Minibinder variants against a glutaredoxin-like protein

The target is a glutaredoxin-like protein from Boreoeutheria.

Target sequence: MLWFQGNSMQLARSSLGLFLINCSASKTTLPVLTLFTKDPCPLCGKAKEVLKPYKNRFILQEVNVTLPENSAWYERYKFDIPVFHLCGQFLMMHRENTSKLEKQLLKLEQQSTGG

Starting binder sequence: PFGYLSEAQLQLIRDRIAMFQNYAMNNEDFDLEDLEMSAKSILRSAGLSESEIERFFEKYGIEEKLREAYEQNLEAFKNKFIQIMNFIMALLQQ

A model of the two together, with the target as the first chain:
Amino acid sequence: MLWFQGNSMQLARSSLGLFLINCSASKTTLPVLTLFTKDPCPLCGKAKEVLKPYKNRFILQEVNVTLPENSAWYERYKFDIPVFHLCGQFLMMHRENTSKLEKQLLKLEQQSTGG
Amino acid sequence: PFGYLSEAQLQLIRDRIAMFQNYAMNNEDFDLEDLEMSAKSILRSAGLSESEIERFFEKYGIEEKLREAYEQNLEAFKNKFIQIMNFIMALLQQ
């Protein structure tokens, strides 16, 4: 497992590969929203468009499951794409849900500000 | 009740069930729609069509059991979800 000082951003190893995980919501660090995508994925494009108003409240990490290095993610999620993880944890699938994302972002933002 | 599933497919489903159960335990905004979507996702990955999934839910009263627990309290809801996911896994391994 890779890590760096400050804990503002972490790399996590799983049986499905390495990816960024950050669960801090402050002015200098943002939580990581992971979008599992495929080629082609019109629903993934629509989801990103709908989530544009929130783009300054998270760091978007895209994982394209059709790439050979991501075949384990493909087998795991091929029927459910688009799939979203927030801070490395499953959040939503099949389509974006702004209500769920908003609630989780507010929760993280309140914890970071002491509120 | 299900078609043939390889041991590799069963392990992927087992891992996904664990993922959904963990999400339910750690998220107070986990609701009935999330639970139904995740259970249906598991059945879909096991090879069931949408109509077969609906008949599965009717046969085992999945929606009714989840609704009753949801109306009771969050802990009952989470426990019922865990039970239903374990039940599905047991059926897949027959």

Every structure and binding effect described here is inferred by computation, and none has been measured.

The first mutant carries S38R, in the binder's second helix, where Ser38 only grazes target Met93. The predicted effect on binding, judged against the starting design, is a large reduction. The mutant cannot be placed reliably on the target. A charged side chain is probably a poor neighbour for the nonpolar Met93, and the swap is dropped.

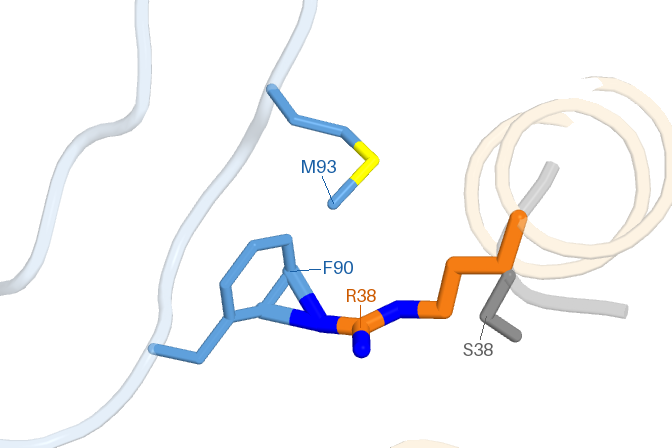
S38R near target Phe90 and Met93, with the old side chain in gray, the new one in orange and target residues in blue. Only one of the repeated predictions is pictured each time, with dashes for its possible hydrogen bonds; the description keeps to bonds found in a majority of the models.

M19R replaces a first-helix methionine that rests against target Tyr77 and Phe90. With it, predicted binding comes out about equal to that of the starting design. Arg19 finds no lasting partner and the binder shifts, giving up contacts with target Glu75 and Arg76 while gaining others at His94, Arg95 and Lys103. These may offset each other, and the starting design stays.

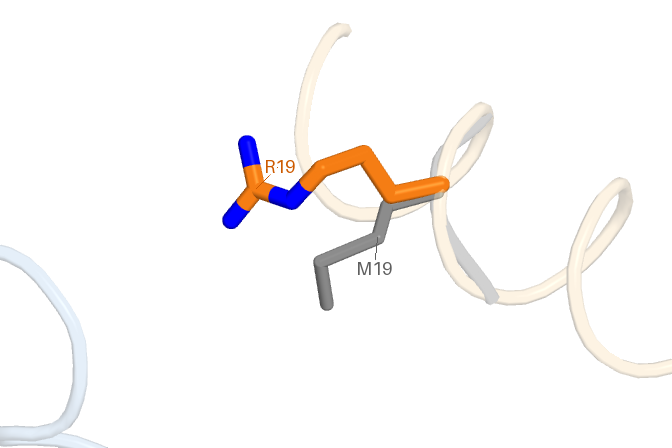
M19R, with the old binder laid onto the new pose and no target residue close enough to draw.

L12F and R44K come together. Binder Leu12 lies against target Glu75, and Arg44 forms a salt bridge with target Asp80. With these swaps, the binder is predicted to rank far below the starting design. No dependable pose emerges. Both swaps keep the general chemistry, so shape or reach may matter, but their effects cannot be separated.

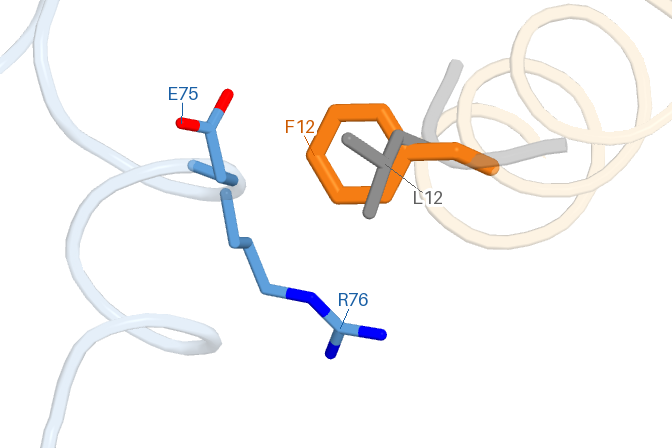
L12F beside target Glu75 and Arg76.

D34W and S38F put aromatic rings on the second helix, where Asp34 pairs with target Lys100 and Ser38 brushes target Met93. The sequence containing them is expected to bind more loosely than the starting design. Its placement is uncertain, and either the removal of the salt bridge or the added bulk could be responsible.

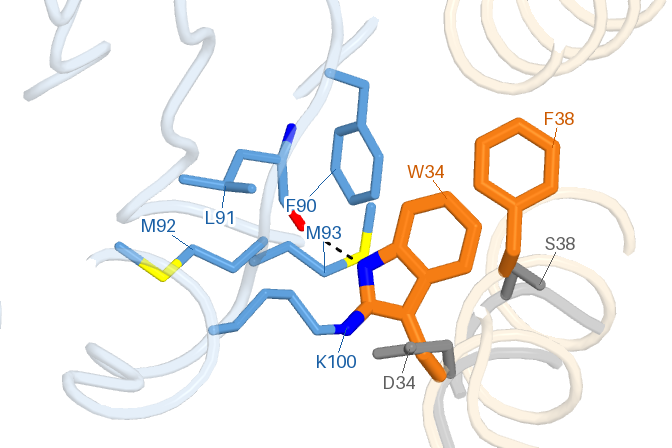
D34W and S38F with target Phe90, Leu91, Met92, Met93 and Lys100.

The next mutant combines R16E, S38M and S45H. Binder Arg16 lies along target Arg76, hydrogen-bonds to its backbone and forms a salt bridge with Asp80, while Ser38 and Ser45 scarcely reach target Met93 and Phe79, respectively. The predicted effect, judged against the starting design, is a large improvement, and all three swaps are carried forward.

Met38 now covers target Phe90 and Met93, and His45 leans on target Phe79 while hydrogen-bonding to the Arg76 backbone. Glu16, however, sits near the like charge of target Asp80, which also loses its salt bridge to binder Arg44. Filling the space left by the serines plausibly outweighs these costs, though no single swap can be credited.

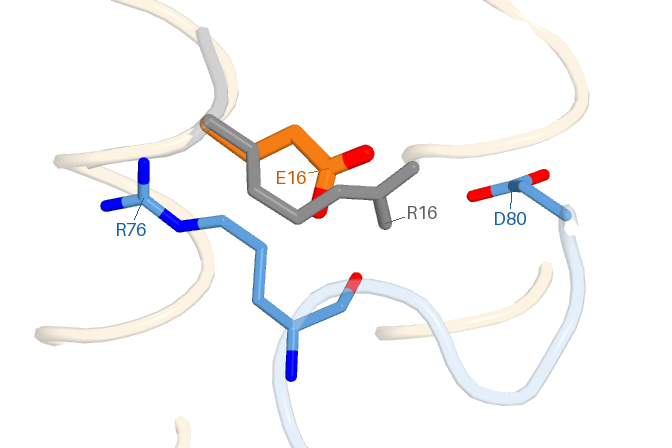
R16E beside target Arg76 and Asp80.

N27H changes a binder loop residue that skims target Gln104, and L92I changes a fifth-helix residue with no persistent target contact. With both, computed binding comes out stronger than for the best design so far, and both are kept. His27 only brushes target Phe90, Leu91 and Gln104, and Ile92 still has no partner. Elsewhere, binder His45 gains a hydrogen bond to the backbone of target Glu75, while Asp29 loses a salt bridge to target Lys103. These contacts do not clearly explain the gain.

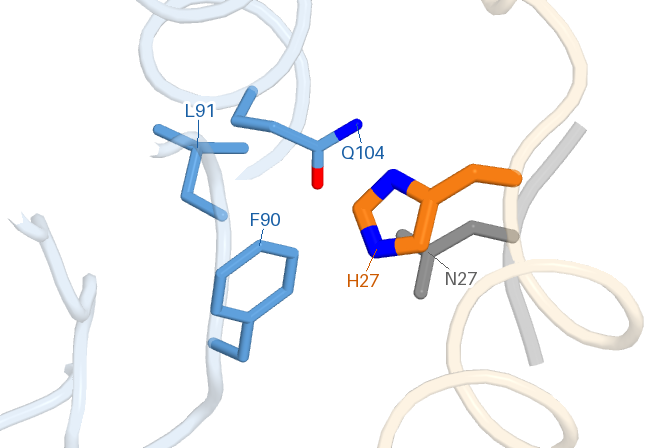
N27H with target Phe90, Leu91 and Gln104.

L12R and H45S alter the leucine that meets target Glu75 and Arg76 and the histidine that bonds to their backbones and rests on target Phe79. With these swaps, the binder is predicted to rank far below the best design so far. The complex cannot be modelled with confidence. Serine is probably too short to do the histidine's work, and Arg12 may be repelled by target Arg76.

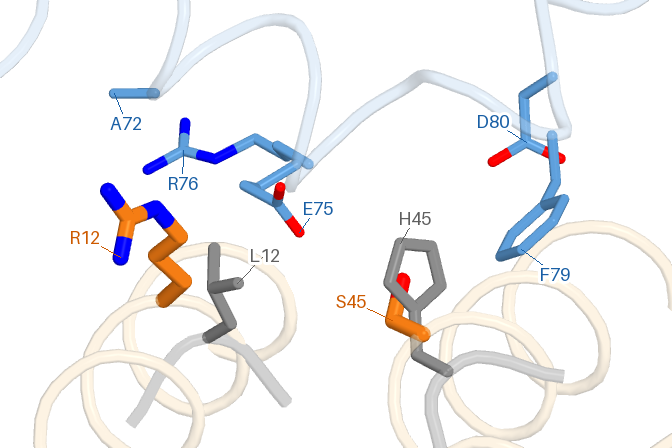
H45S and L12R with target Ala72, Glu75, Arg76, Phe79 and Asp80.

M37L and H45N both fall in the second helix. Met37 lies across target Met93 and His94, and His45 engages target Glu75, Arg76 and Phe79. The sequence containing these swaps is expected to bind much more loosely than the best design so far. Leu37 keeps His94 but lets go of Met93, and Asn45 only skims target Arg76, Phe79 and Asp80. Both replacements seem to lack the necessary reach.

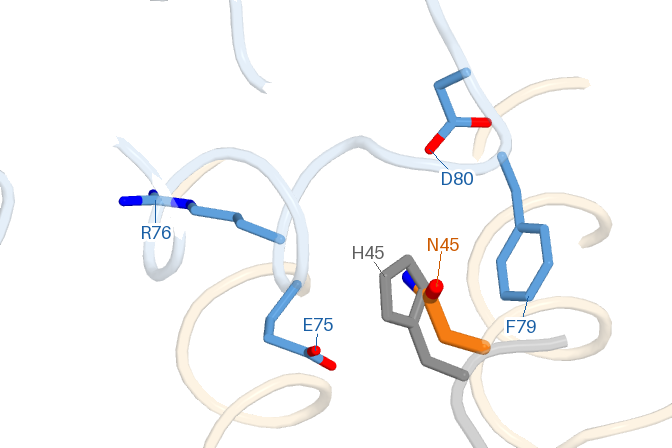
H45N with target Glu75, Arg76, Phe79 and Asp80.

D29T changes a loop residue resting on target Lys103, and H45E replaces the histidine that sits on target Phe79 and bonds to the nearby backbone. Their predicted effect, judged against the best design so far, is a large reduction. No trustworthy pose is found. Glutamate cannot donate a side-chain hydrogen bond as histidine can, and it would bring negative charge near target Glu75 and Asp80, although Thr29 may also contribute.

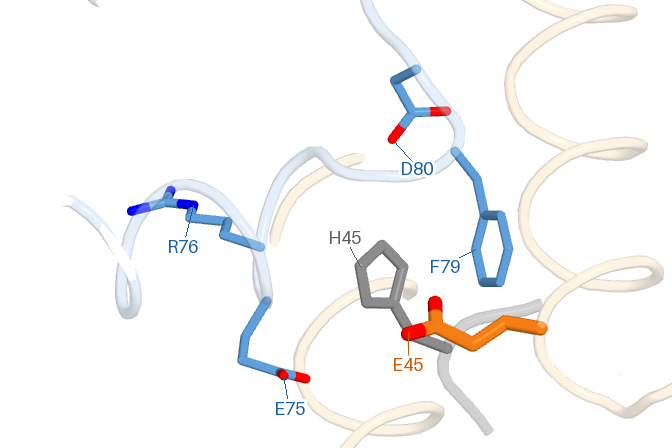
H45E with target Glu75, Arg76, Phe79 and Asp80.

L12Y and D29R enlarge the binder residues that touch target Glu75 and Arg76 in one case and Lys103 in the other. With them, predicted binding comes out far weaker than for the best design so far. The binder has no well-defined position on the target. A ring may fit poorly in the leucine's place, and Arg29 would face a lysine of like charge.

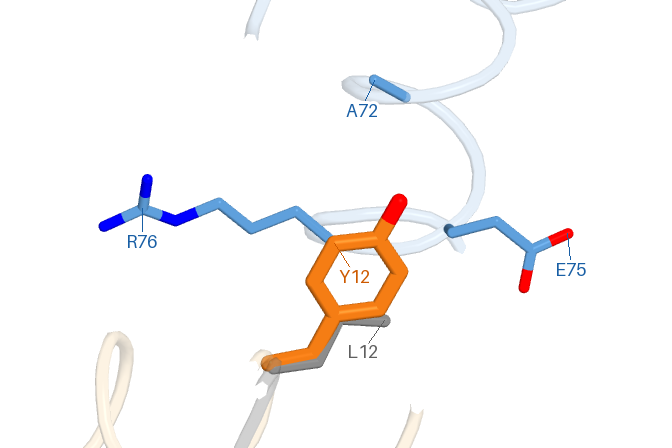
L12Y, laid onto the earlier design's pose, with target Ala72, Glu75 and Arg76.

E16L, made alone, replaces the first-helix glutamate that sits close to target Asp80. With it, the binder is predicted to rank above the best design so far, and the swap is carried forward. Leu16 settles against target Arg76. The likely benefit is relief from repulsion between the acids, together with nonpolar contact along the arginine side chain. This suggests that the earlier triple swap gained despite Glu16.

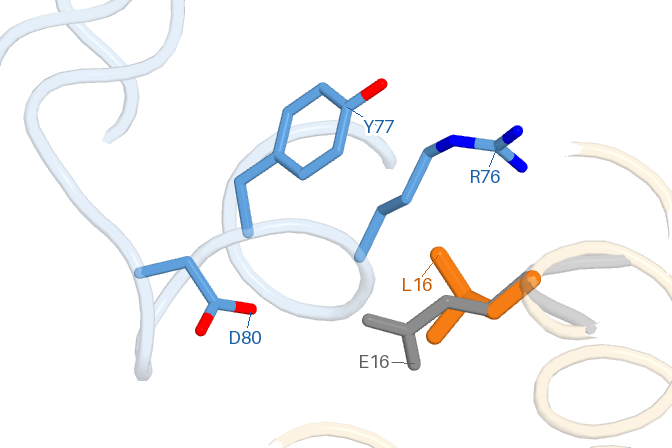
E16L with target Arg76, Tyr77 and Asp80.

L16V, D29I and M37R are tried together. Leu16 touches target Arg76, Asp29 touches target Lys103, and Met37 spans target Met93 and His94. The sequence containing them is expected to bind much more loosely than the best design so far. Val16 hardly reaches Arg76, Ile29 has no stable partner, and Arg37 keeps His94 but loses Met93 and approaches the positive charge of target Arg95. Each change could account for part of the loss.

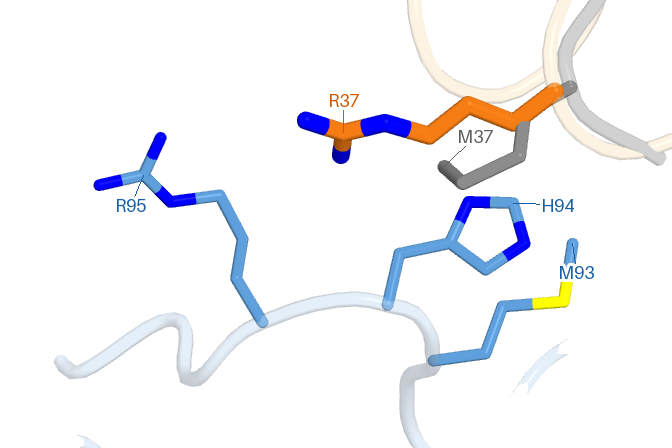
M37R with target Met93, His94 and Arg95.

F20I replaces the first-helix phenylalanine that presses against target Phe90 and Met93. Its predicted effect, judged against the best design so far, is a large reduction. Ile20 makes no sustained contact. Hydrogen bonds from binder Tyr23 to target Lys100 and from binder His45 to target Glu75 also disappear, despite some new packing elsewhere. Since the swap stands alone, it suggests that this patch needs the ring's reach and flat face as well as its hydrophobicity.

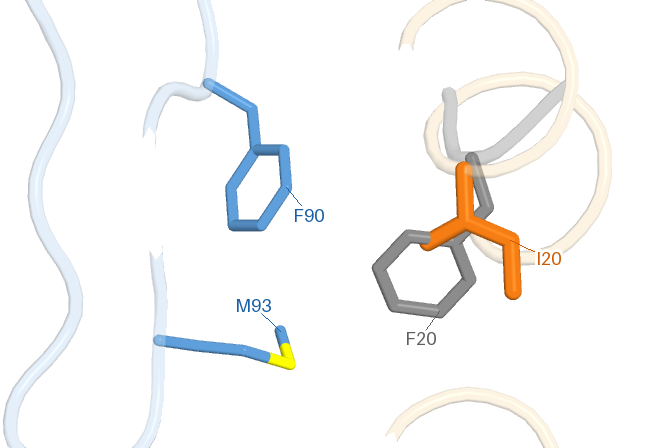
F20I beside target Phe90 and Met93.

H27Q and F30Y lie in the binder's loop, where His27 lightly touches target Leu91 and Gln104, and Phe30 grazes target Lys100. With them, computed binding comes out weaker than for the best design so far. Gln27 brushes only Gln104, and Tyr30 has no regular partner. Binder Glu28 and Asp29 nonetheless gain salt bridges to target Lys107 and Lys103, so the contacts leave the decline largely unexplained.

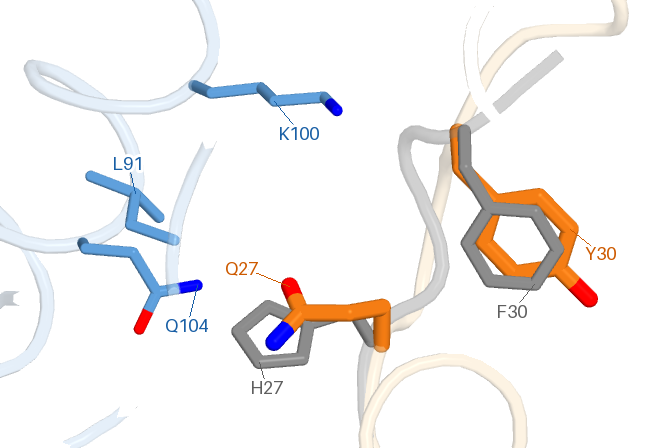
H27Q and F30Y with target Leu91, Lys100 and Gln104.

Another mutant joins L16S, F30V and D34R. Leu16 rests on target Arg76, while Phe30 skims target Lys100 and Asp34 forms a salt bridge with it. With these swaps, the binder is predicted to rank far below the best design so far. No convincing complex results. Arg34 would turn attraction to Lys100 into repulsion, and Ser16 would give up nonpolar contact, but neither cause is isolated.

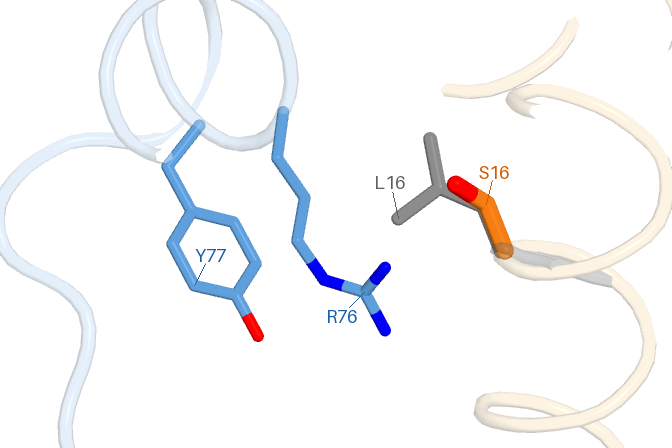
L16S, laid onto the earlier design's pose, with target Arg76 and Tyr77.

M19R is now made in the best design so far, where Met19 still lies against target Tyr77 and Phe90. This sequence is expected to bind much more loosely than its parent, and it cannot be positioned reliably. The same swap is about neutral in the starting design, where the binder shifts. Perhaps the more closely fitted interface cannot move to accommodate the charge without losing its other contacts.

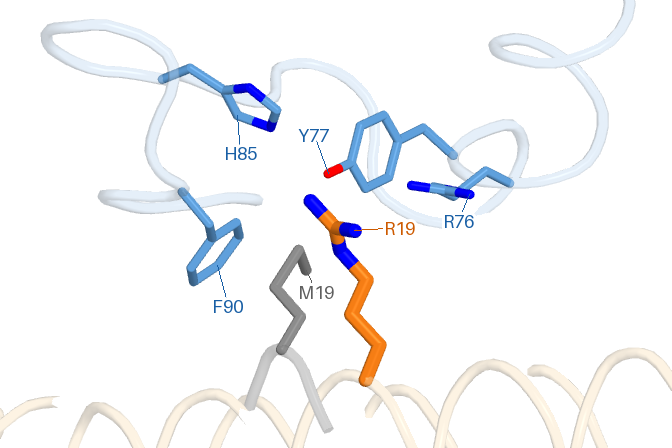
M19R with target Arg76, Tyr77, His85 and Phe90.

D15E, D29V and M37R change binder residues that respectively graze target Arg76, rest on Lys103, and span Met93 and His94. Their predicted effect, judged against the best design so far, is a large reduction. Glu15 gains a salt bridge to Arg76, Val29 stays on Lys103, and Arg37 touches and hydrogen-bonds to His94. Yet Arg37 again loses Met93 and sits near target Arg95, making it the likeliest, though unproven, cause.

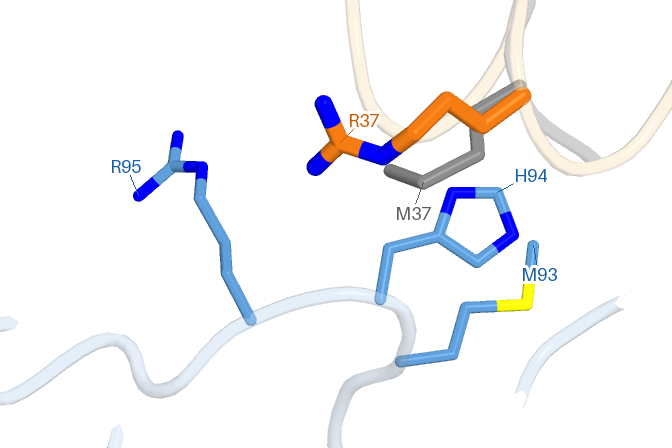
M37R beside target Met93, His94 and Arg95.

L16W and Y23L both fall in the first helix. Leu16 meets target Arg76, and Tyr23 covers target Phe90 and Leu91 while hydrogen-bonding to Lys100. With these swaps, predicted binding comes out far weaker than for the best design so far. Trp16 reaches target Arg76, Tyr77 and Asp80 and bonds to the Arg76 backbone, but Leu23 retains only Phe90. Although salt bridges form elsewhere, binder Met38 leaves target Met93 and His45 loses its bond to target Glu75. The loss may reflect the missing tyrosine, displacement by the bulky tryptophan, or both.

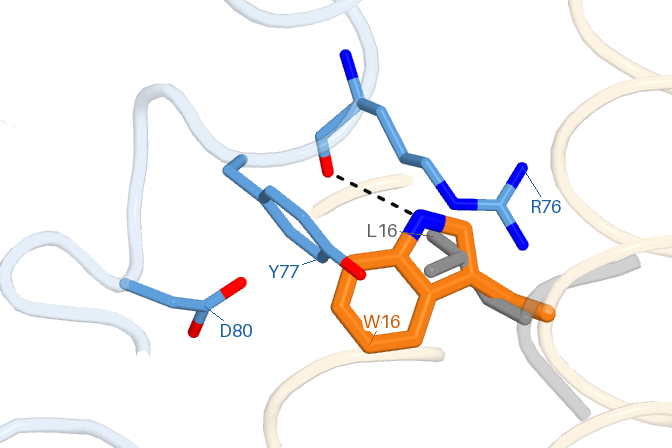
L16W with target Arg76, Tyr77 and Asp80.

L12F, M38L and R44V come together. Leu12 lies against target Glu75 and Arg76, Met38 against target Phe90 and Met93, and Arg44 now against target Phe79. With these swaps, the binder is predicted to rank far below the best design so far. Its pose is unresolved. A ring at position 12 again accompanies a loss, but the shorter side chains at 38 and 44 could matter as much.

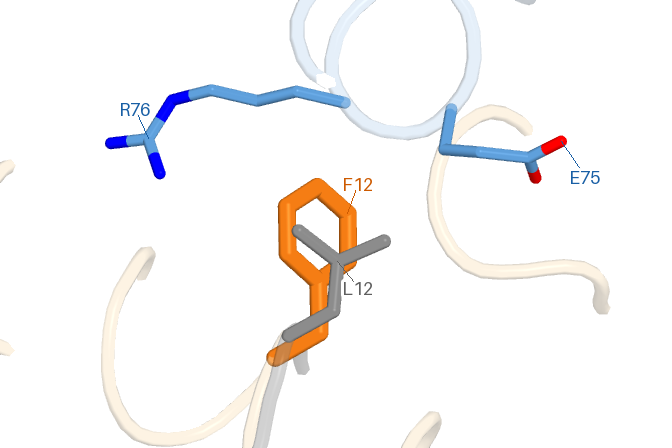
L12F, laid onto the earlier design's pose, with target Glu75 and Arg76.

The best design overall is the mutant made by E16L, which differs from the start by R16L, N27H, S38M, S45H and L92I. It is predicted to bind far better than the starting design, and its interface is modelled with confidence.

Final binder sequence: PFGYLSEAQLQLIRDLIAMFQNYAMNHEDFDLEDLEMMAKSILRHAGLSESEIERFFEKYGIEEKLREAYEQNLEAFKNKFIQIMNFIMALIQQ

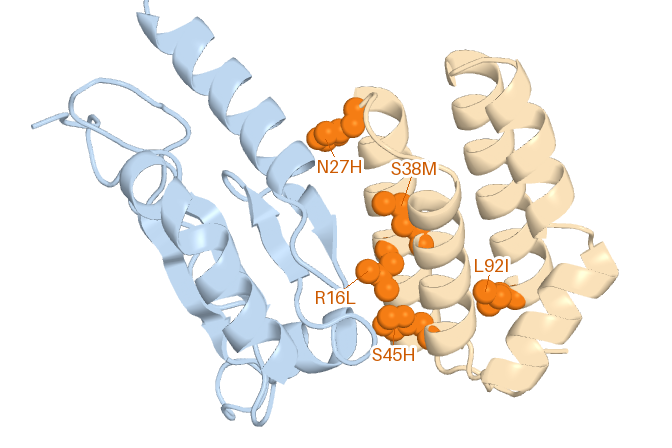
The whole final complex, with the target in pale blue, the binder in pale orange and the side chains that differ from the start as orange spheres.

The predictions favor a binder that covers target Phe90 and Met93 with aromatic and long nonpolar side chains. Binder Phe20 and Met38 touch both, Met19 extends the cover to target Tyr77, Met37 extends it to His94, and Tyr23 adds Leu91 and a hydrogen bond to Lys100. Single swaps support Phe20 and, in the final interface, Met19. The case for the others rests on combined swaps.

Around target Glu75, Arg76, Phe79 and Asp80, the predictions favor leucines at binder positions 12 and 16 and a histidine at 45, whose ring can both pack and bond to the target backbone. Binder Ser41 hydrogen-bonds to Asp80, and Arg44 leans on Phe79. Facing target Lys100 and Lys103, the favored design keeps aspartates at positions 34 and 29.

The predictions argue against arginine at binder positions 19 and 38, isoleucine at 20, and glutamate in place of leucine at 16. With less certainty, since those swaps come in groups, they also disfavor arginine at 12, 29, 34 or 37, rings at 12, and serine, asparagine or glutamate at 45. Extra salt bridges at the edges do not appear to make up for lost nonpolar contact at the centre.